The binder, an antibody Fv, covers a surface of β-strands and adjoining loops on its target, a transcriptional coactivator p15 (PC4) C-terminal domain-containing protein from Alphaproteobacteria. On this surface, basic side chains lie alongside exposed hydrophobic ones. All structures and outcomes in this ranked series of variants are computed, and none has been tested experimentally.

Target sequence: MSNSDTDTIVATIPKNATEELRVTLTSYNGHPLVDLRLFTEYRSTGEIGPTRKGLTVSVALLPQIIAGLQDAEAEARQRGLL

Starting binder: VH: EVQLVQSGAEVKKPGESLKISCKGSGYTFTDYYIGWVRQMPGKGLEWMGIIDPEFGIIRYSPSFQGQVTISADKSITTAYLQWSSLKASDTAMYYCARLEKWFSTEGADLWGQGTLVTVSS VL: DIVMTQTPLSSPVTLGQPASISCRSSQSVSDSDGDKDLSWLQQRPGQPPRLLIYEASTRASGVPDRFSGSGAGTDFTLKISRVEAEDVGVYYCMQDYYRPDTFGGGTKVEIK

Predicted complex (target, then binder):
Amino acid sequence: MSNSDTDTIVATIPKNATEELRVTLTSYNGHPLVDLRLFTEYRSTGEIGPTRKGLTVSVALLPQIIAGLQDAEAEARQRGLL
Amino acid sequence: EVQLVQSGAEVKKPGESLKISCKGSGYTFTDYYIGWVRQMPGKGLEWMGIIDPEFGIIRYSPSFQGQVTISADKSITTAYLQWSSLKASDTAMYYCARLEKWFSTEGADLWGQGTLVTVSS
Amino acid sequence: DIVMTQTPLSSPVTLGQPASISCRSSQSVSDSDGDKDLSWLQQRPGQPPRLLIYEASTRASGVPDRFSGSGAGTDFTLKISRVEAEDVGVYYCMQDYYRPDTFGGGTKVEIK
């Protein structure tokens, strides 16, 4: 990443043996951002690195995103998927 | 009417600077990444890097890190590729392409017409 | 970087006959959800690249049904069921699961 001054991995969620979801608090040009991204092992190097699968949003959107995720969880429980 | 339009061909000498542009129209510019692709004469395609024009976040391919500058001005829906000091080996066709950001399985569905850059002494 | 290897390098074909192009990645470009982050591009002479196939097998808008894609994991194929004169050009596979995105070396389709 070109703006690594303030990158903080705040959560790592295992998805399977080779993939994990990372939540990273970062910034770019003074704008606080959160990145939700799938990371995987690159076999040629053995390193865990980012994939294209993810999104970056302004930290200001976090309350709305959290509320939406809470609604999704409630709906999943109502349907018996959880 | 959805298009990426690039600036015109350039003939330059080694050591000169250059900034070429890619203007998007007919769609919401900040909903997509813009990537730059180099095609050297008679050769294949190579990604140089991508930019998120909403935030200005850039990711370069390793071989291009430090070699070029990618930027965007979302207020005029334009991305840029820039050299501070051209080399003869920079002679190539340069394309911009857009990439979906969200739930993306579609790769590079819209391409600019290309900008030919010729660098010769 | 993920290496994408295309074969053949050149595919001269008779008009109306099929063509088949292979692409192999150095590491699987399928994620754990089964998404296949493999695209095929066409570059006609003197033109920019054009998206033909994404997600290994889905035709992009406006692409004729004589183009089809298949494959999974590390091995993918583009087929042209009946080559037409307008199909002359270079075909590239592209993976966009790993960063940086990478292209295959290209396969030239030409009429013999």
């Amino acid at each position: 990443m070109s703006n690594s001054d303030t990158d903080t991995i705040v959560a790592t969620i295992p998805k399977n043996a080779t993939e994990e979801l990372r939540v990273t608090l970062t910034s770019y040009n003074g704008h606080p951002l959160v990145d939700l991204r799938l990371f995987t092992e690159y076999r040629s190097t053995g390193e865990i690195g980012p994939t294209r699968k993810g999104l970056t949003v302004s930290v200001a959107l976090l309350p709305q995103i959290i509320a939406g995720l809470q609604d999704a969880e409630a709906e999943a429980r109502q349907r018996g998927l959880l | 009417e959805v298009q990426l339009v690039q600036s015109g061909a350039e003939v330059k000498k080694p050591g000169e600077s250059l900034k070429i542009s890619c203007k998007g129209s007919g769609y919401t510019f900040t909903d997509y990444y813009i990537g730059w692709v180099r095609q050297m004469p008679g050769k294949g395609l190579e990604w140089m890097g991508i930019i998120d024009p909403e935030f200005g976040i850039i990711r370069y391919s390793p071989s291009f890190q430090g070699q070029v500058t990618i930027s965007a001005d979302k207020s005029i829906t334009t991305a840029y590729l820039q050299w501070s000091s051209l080399k003869a080996s920079d002679t190539a066709m340069y394309y911009c392409a857009r990439l979906e950001k969200w739930f993306s399985t579609e790769g590079a569905d819209l391409w600019g017409q290309g900008t030919l850059v010729t660098v010769s002494s | 970087d993920i290496v994408m290897t295309q074969t053949p390098l050149s595919s001269p074909v008779t008009l109306g006959q099929p063509a088949s192009i292979s692409c192999r990645s150095s590491q699987s470009v399928s994620d754990s959800d089964g998404d296949k982050d493999l695209s095929w591009l066409q570059q006609r002479p003197g033109q920019p690249p054009r998206l033909l196939i994404y997600e290994a097998s889905t035709r992009a808008s406006g692409v004729p049904d004589r183009f089809s894609g298949s494959g999974a994991g590390t091995d993918f194929t583009l087929k042209i069921s009946r080559v037409e004169a307008e199909d002359v050009g270079v075909y590239y596979c592209m993976q966009d699961y790993y960063r940086p995105d990478t292209f295959g070396g290209g396969t030239k389709v030409e009429i013999k």

Binder residues carry the prefix H: (heavy chain) or L: (light chain), and target residues have none. Numbering is sequential along each chain.

In the starting model, CDR-L1 aspartates pair with Lys15 and Lys53, CDR-L3 lies across Thr40, Tyr42 and Arg52, CDR-H2 covers Tyr28, Leu33 and Val57, and CDR-H3 reaches Arg52 and Leu55.

## Variant 1

With H:Ser104 to Asp and H:Thr105 to Tyr, the predicted interaction with the target is preserved. The serine's hydrogen bond to the Arg52 backbone disappears, as does one from H:Glu100, and neither new side chain finds a steady partner. These bonds therefore appear dispensable. The start remains the running best.

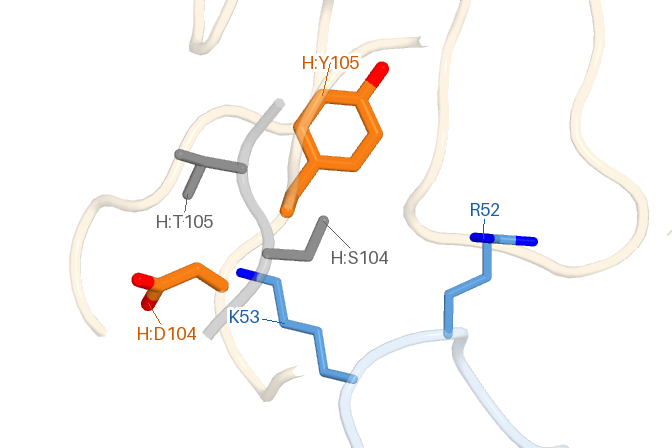
H:Ser104 to Asp and H:Thr105 to Tyr, with old side chains in gray, new ones in orange and target residues Arg52 and Lys53 in blue. Only one of the repeated predictions is pictured each time, with dashes for its possible hydrogen bonds; the text goes by what most predictions agree on, which may be fewer bonds.

## Variant 2

For L:Asp33 to Arg and L:Asp96 to Ile, predicted affinity is diminished versus the running best. The aspartates originally form salt bridges with Lys15 and Arg52, respectively. The variant cannot be placed reliably, but a cation and a branched hydrocarbon plausibly suit those basic partners poorly. Both swaps are dropped.

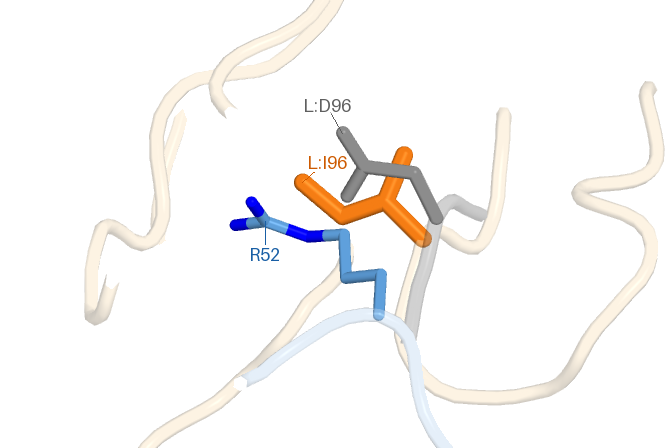
L:Asp96 to Ile beside Arg52.

## Variant 3

If H:Ser104 to Gly and L:Asp33 to Glu are applied, binding is expected to stay flat. Glycine keeps a backbone hydrogen bond with Arg52, and glutamate still pairs with Lys15, suggesting that this salt bridge tolerates a longer acid. Neither swap is kept.

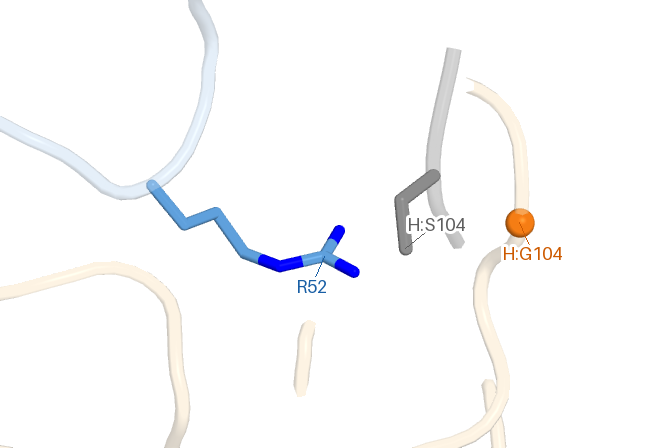
H:Ser104 to Gly beside Arg52.

## Variant 4

In the variant with L:Asp96 to Gly and L:Tyr98 to Phe, the modelled interaction is preserved. Glycine gives up the salt bridge to Arg52, but L:Asp37 switches from Lys53 to that arginine, perhaps compensating. Phenylalanine rests against Thr40 and Tyr42 without needing the hydroxyl. The running best is unchanged.

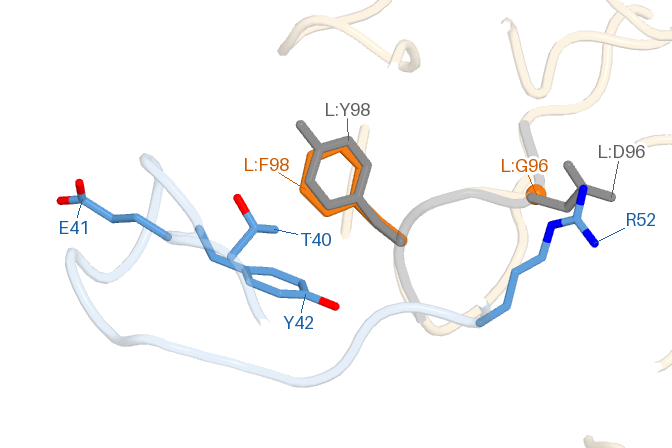
L:Asp96 to Gly and L:Tyr98 to Phe near Thr40, Tyr42 and Arg52.

## Variant 5

For H:Phe55 to Trp and L:Ser32 to Thr, computed affinity is retained. The larger ring stays on Leu33 and exchanges Val57 for His31 and Ser58. Threonine, which shares serine's hydroxyl, still hydrogen-bonds to Asn16 and Glu19, though the backbone bond to Glu19 is lost. Neither swap is adopted.

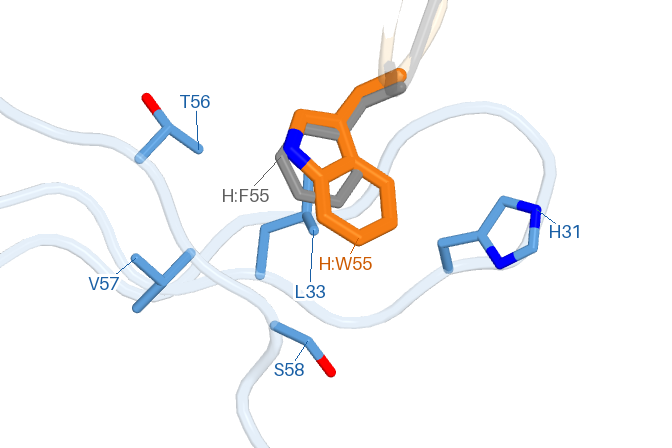
H:Phe55 to Trp among His31, Leu33, Val57 and Ser58.

## Variant 6

If H:Phe55 to Lys and H:Ile58 to Phe are applied, predicted binding goes down. In the running best, H:Phe55 covers Leu33 and Val57, while H:Ile58 only grazes Tyr28. The new contacts are uncertain, but a charge on that hydrophobic patch is a likely liability. The pair is discarded.

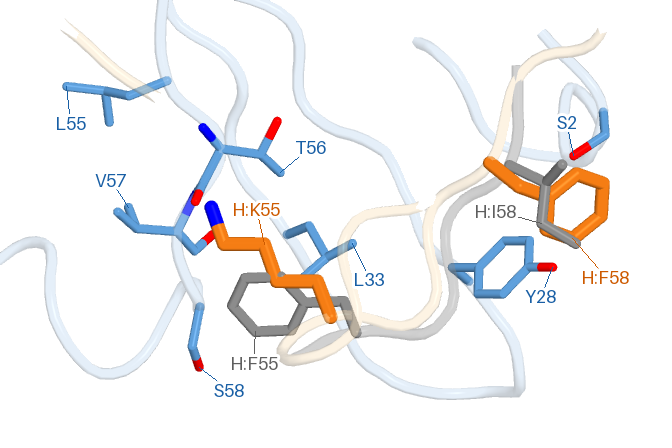
H:Phe55 to Lys and H:Ile58 to Phe, overlaid on the earlier pose near Tyr28, Leu33 and Val57.

## Variant 7

With H:Ile58 to Thr and H:Glu100 to Arg, the predicted interaction holds steady. Threonine gains a hydrogen bond to Asn3, while arginine loses the glutamate's bond to the Arg52 backbone and merely brushes that residue. The effects may cancel or may both be small, and neither swap is carried forward.

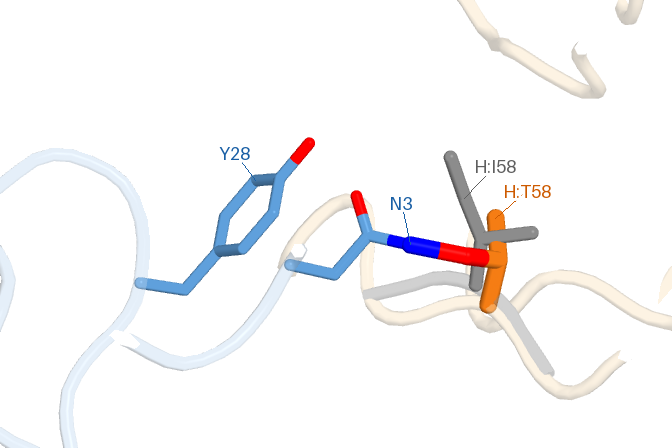
H:Ile58 to Thr near Asn3 and Tyr28.

## Variant 8

For L:Asp96 to Leu and L:Tyr98 to Trp, modelled affinity falls below the running best. No dependable structure emerges. Leucine cannot form the salt bridge to Arg52, but neither can the tolerated glycine, so nonpolar bulk beside the arginine, or tryptophan crowding Thr40 and Tyr42, is a likelier cause. Both swaps are dropped.

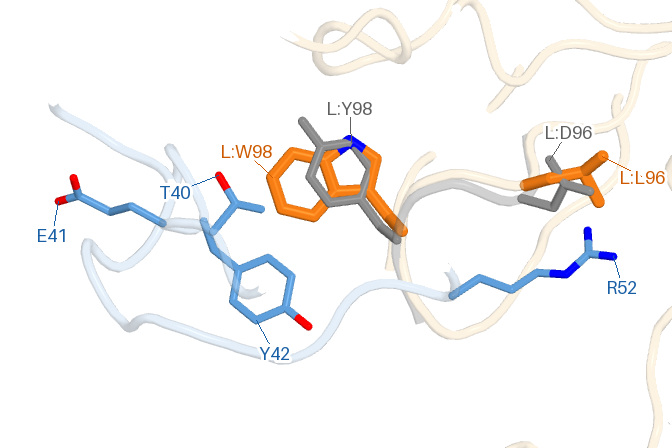
L:Asp96 to Leu and L:Tyr98 to Trp near Thr40, Tyr42 and Arg52.

## Variant 9

Applying H:Gly56 to Met and L:Tyr97 to Gln is expected to lower binding. The glycine backbone originally bonds to Tyr28, while the tyrosine contacts Leu38, Thr40, Thr51 and Lys53 and hydrogen-bonds to Glu19. The variant's placement is unresolved, and either losing that ring or filling the space beside glycine could be responsible. Neither swap is kept.

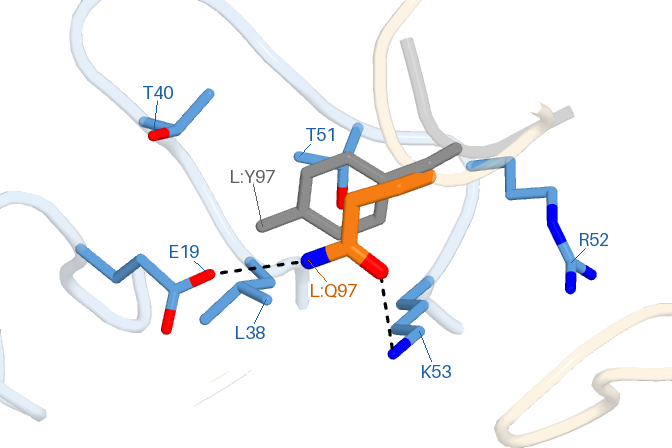
L:Tyr97 to Gln among Glu19, Leu38, Thr40, Thr51 and Lys53.

## Variant 10

In the variant with H:Phe55 to Met and L:Arg99 to Ser, the computed interaction is preserved. Methionine remains nonpolar but only skims Tyr28, Leu33 and Ser58. Serine keeps the backbone bond to Tyr42 and removes a positive charge near Arg52, which now pairs with L:Asp101 instead of L:Asp96. The running best stands.

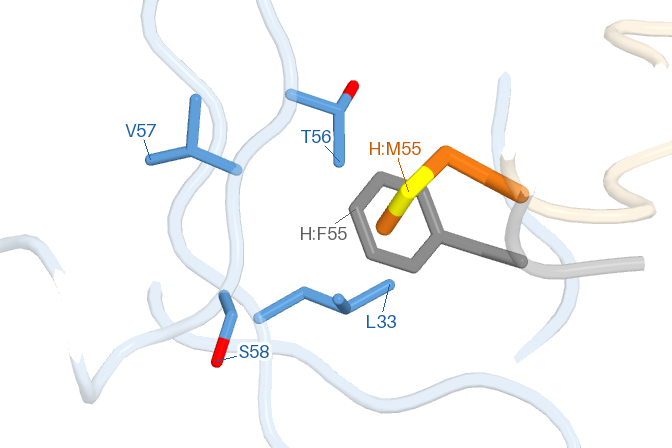
H:Phe55 to Met near Leu33, Val57 and Ser58.

## Variant 11

For H:Gly56 to Leu and L:Gln27 to Leu, predicted affinity is diminished. Leucine cannot reproduce the glutamine's hydrogen bonds to the Glu41 and Arg43 backbone, and H:Gly56 again acquires bulk beside Tyr28. Without a trustworthy model of the complex, either explanation remains possible. The pair is discarded.

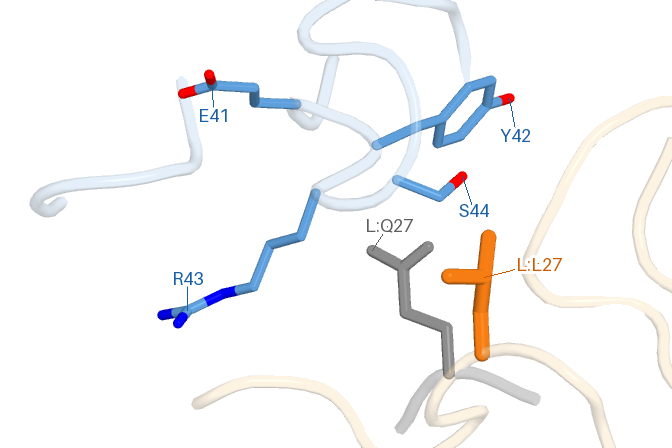
L:Gln27 to Leu beside Glu41 through Ser44.

## Variant 12

If H:Phe55 to Ser and L:Asp33 to Glu are applied, modelled binding goes down. The binding geometry is uncertain. Because the same glutamate is tolerated opposite Lys15 in variant 3, suspicion falls on serine, which is probably too small and polar to cover Leu33 and Val57. Neither swap is adopted.

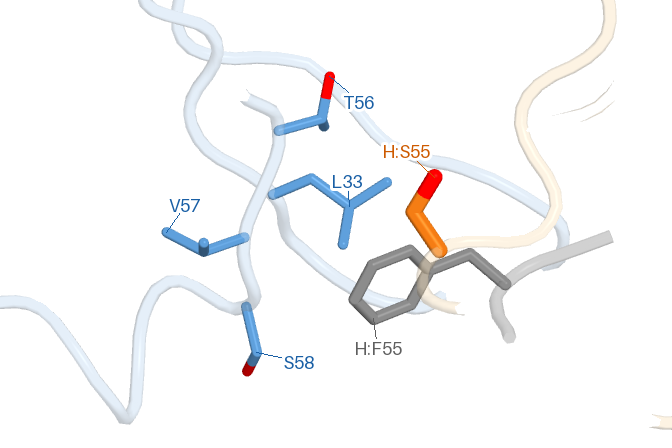
H:Phe55 to Ser near Leu33, Thr56 and Val57.

## Variant 13

With H:Tyr33 to Arg and H:Trp102 to Gly, the predicted interaction is greatly strengthened. Tryptophan's contact with Leu55 gives way to a glycine backbone bond with Arg52, while H:33 stays marginal, grazing Arg52 instead of Arg37. Elsewhere, L:Asp37 gains a salt bridge to Arg52 and L:Arg99 meets Pro50. Removing the indole may let CDR-H3 settle closer, although neither swap is tested alone. This variant becomes the running best.

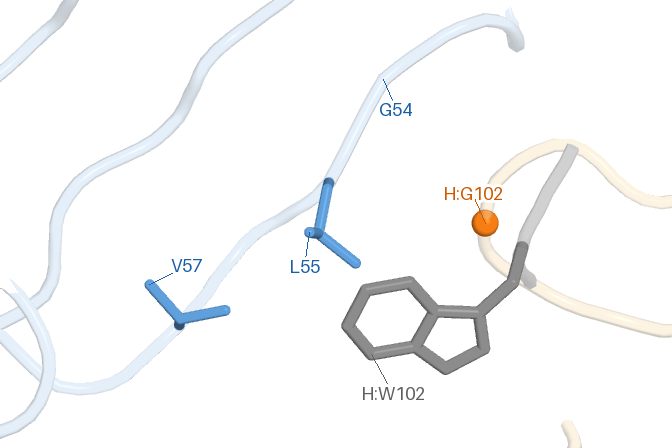
H:Trp102 to Gly beside Gly54, Leu55 and Val57.

## Variant 14

For L:Tyr98 to Phe and L:Arg99 to Tyr, computed affinity improves over the running best. L:Phe98 retains the contacts with Thr40 and Tyr42. L:Tyr99 removes a positive charge near Arg37 and extends the contact from Pro50 to Thr51 and Arg52, and either change could help. CDR-H3 also trades backbone bonds with Arg52 for one between H:Gly102 and Gly54, and H:Phe103 reaches Leu38. Both swaps are carried forward.

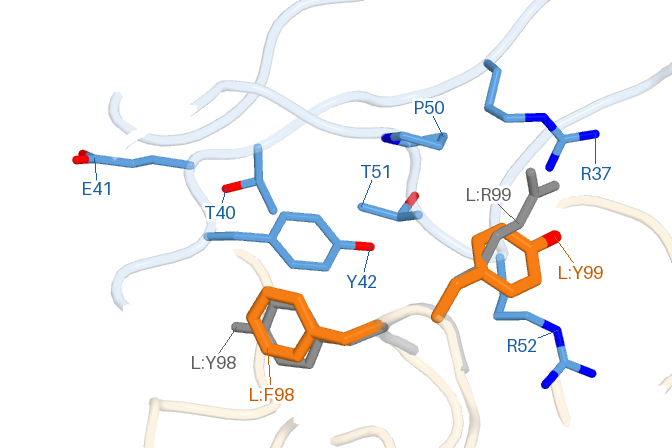
L:Tyr98 to Phe and L:Arg99 to Tyr near Arg37, Thr40, Tyr42, Pro50 and Arg52.

## Variant 15

If H:Arg33 to Ser and H:Glu100 to Lys are applied, predicted binding goes up. Serine makes no lasting contact but removes a like charge close to Arg52, and H:Leu99 now rests against that arginine. Lysine replaces an unengaged glutamate and makes only glancing contact with Arg52. Relief of repulsion at H:33 is plausible, though the added lysine complicates a simple charge argument. Both swaps join the running best.

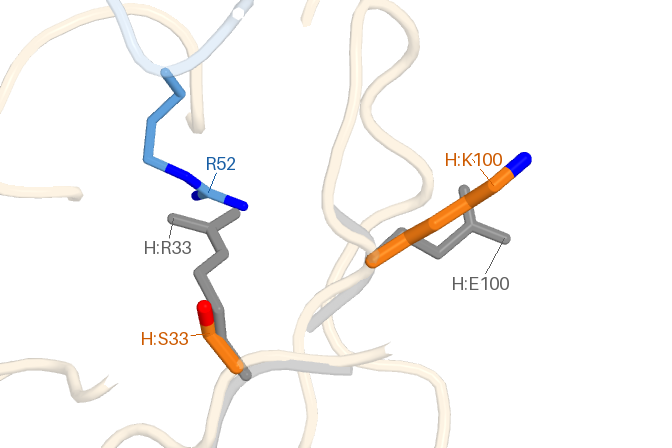
H:Arg33 to Ser and H:Glu100 to Lys around Arg52.

## Variant 16

In the variant with H:Ile57 to Leu and H:Gly102 to Leu, the modelled interaction is greatly weakened. H:Leu102 contacts Leu55, as tryptophan does in the start, and forfeits the backbone bond with Gly54, which fits a preference for glycine here. However, H:Leu57 also loses Thr56, and CDR-H2 loses hydrogen bonds to Asn3 and Asn29, so the cost may be shared. Both swaps are dropped.

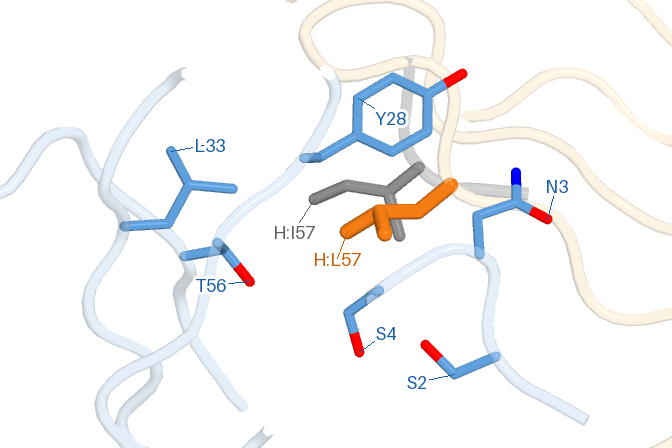
H:Ile57 to Leu near Asn3, Tyr28 and Thr56.

## Variant 17

For L:Ser32 to Thr and L:Tyr99 to Asp, predicted affinity is retained. Threonine keeps the hydrogen bond to Asn16. Aspartate keeps the backbone bond to Tyr42 but loses the ring's contacts with Pro50, Thr51 and Arg52, implying that this packing is not essential. Neither swap is kept.

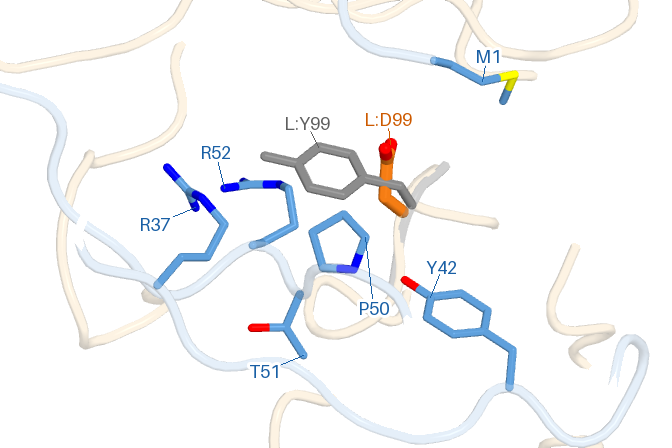
L:Tyr99 to Asp near Arg37, Tyr42, Pro50 and Arg52.

## Final design and target preferences

Variant 15 is the overall best, with predicted binding far better than that of the start. Its net swaps are H:Tyr33 to Ser, H:Glu100 to Lys, H:Trp102 to Gly, L:Tyr98 to Phe and L:Arg99 to Tyr.

Final binder: VH: EVQLVQSGAEVKKPGESLKISCKGSGYTFTDYSIGWVRQMPGKGLEWMGIIDPEFGIIRYSPSFQGQVTISADKSITTAYLQWSSLKASDTAMYYCARLKKGFSTEGADLWGQGTLVTVSS VL: DIVMTQTPLSSPVTLGQPASISCRSSQSVSDSDGDKDLSWLQQRPGQPPRLLIYEASTRASGVPDRFSGSGAGTDFTLKISRVEAEDVGVYYCMQDYFYPDTFGGGTKVEIK

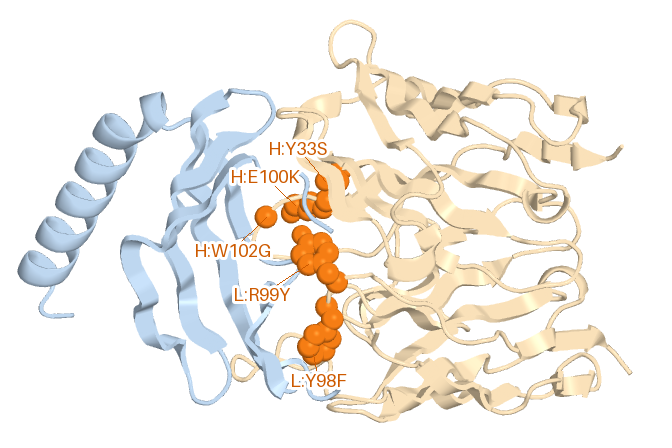
The final complex, with the target in pale blue, the binder in pale orange and side chains that differ from the start as orange spheres.

Because the swaps come in pairs, preferences at single positions are inferred. In the light chain, the predictions favor acids facing the target's basic residues: L:Asp31, L:Asp35 and L:Asp37 at Lys53, aspartate or glutamate at L:33 for Lys15, and L:Asp101 at Arg52. L:Gln27 and a small hydroxyl residue at L:32 supply hydrogen bonds, while L:Tyr97 and phenylalanine or tyrosine at L:98 cover the surface around Thr40. L:99 keeps its backbone bond to Tyr42 with varied side chains.

In the heavy chain, the predictions favor glycine at H:102, pairing backbone to backbone with Gly54 while H:Phe103 covers Leu21, Leu36 and Leu38. They also favor a sizeable nonpolar residue at H:55 over Leu33, followed by H:Gly56 and H:Ile57, the H:58 backbone paired with Asn3, and a small neutral residue at H:33. They argue against bulk at H:56 or H:102, lysine or serine at H:55, branched hydrophobic residues at L:96, and positive charges pointed directly at Lys15 or Arg52.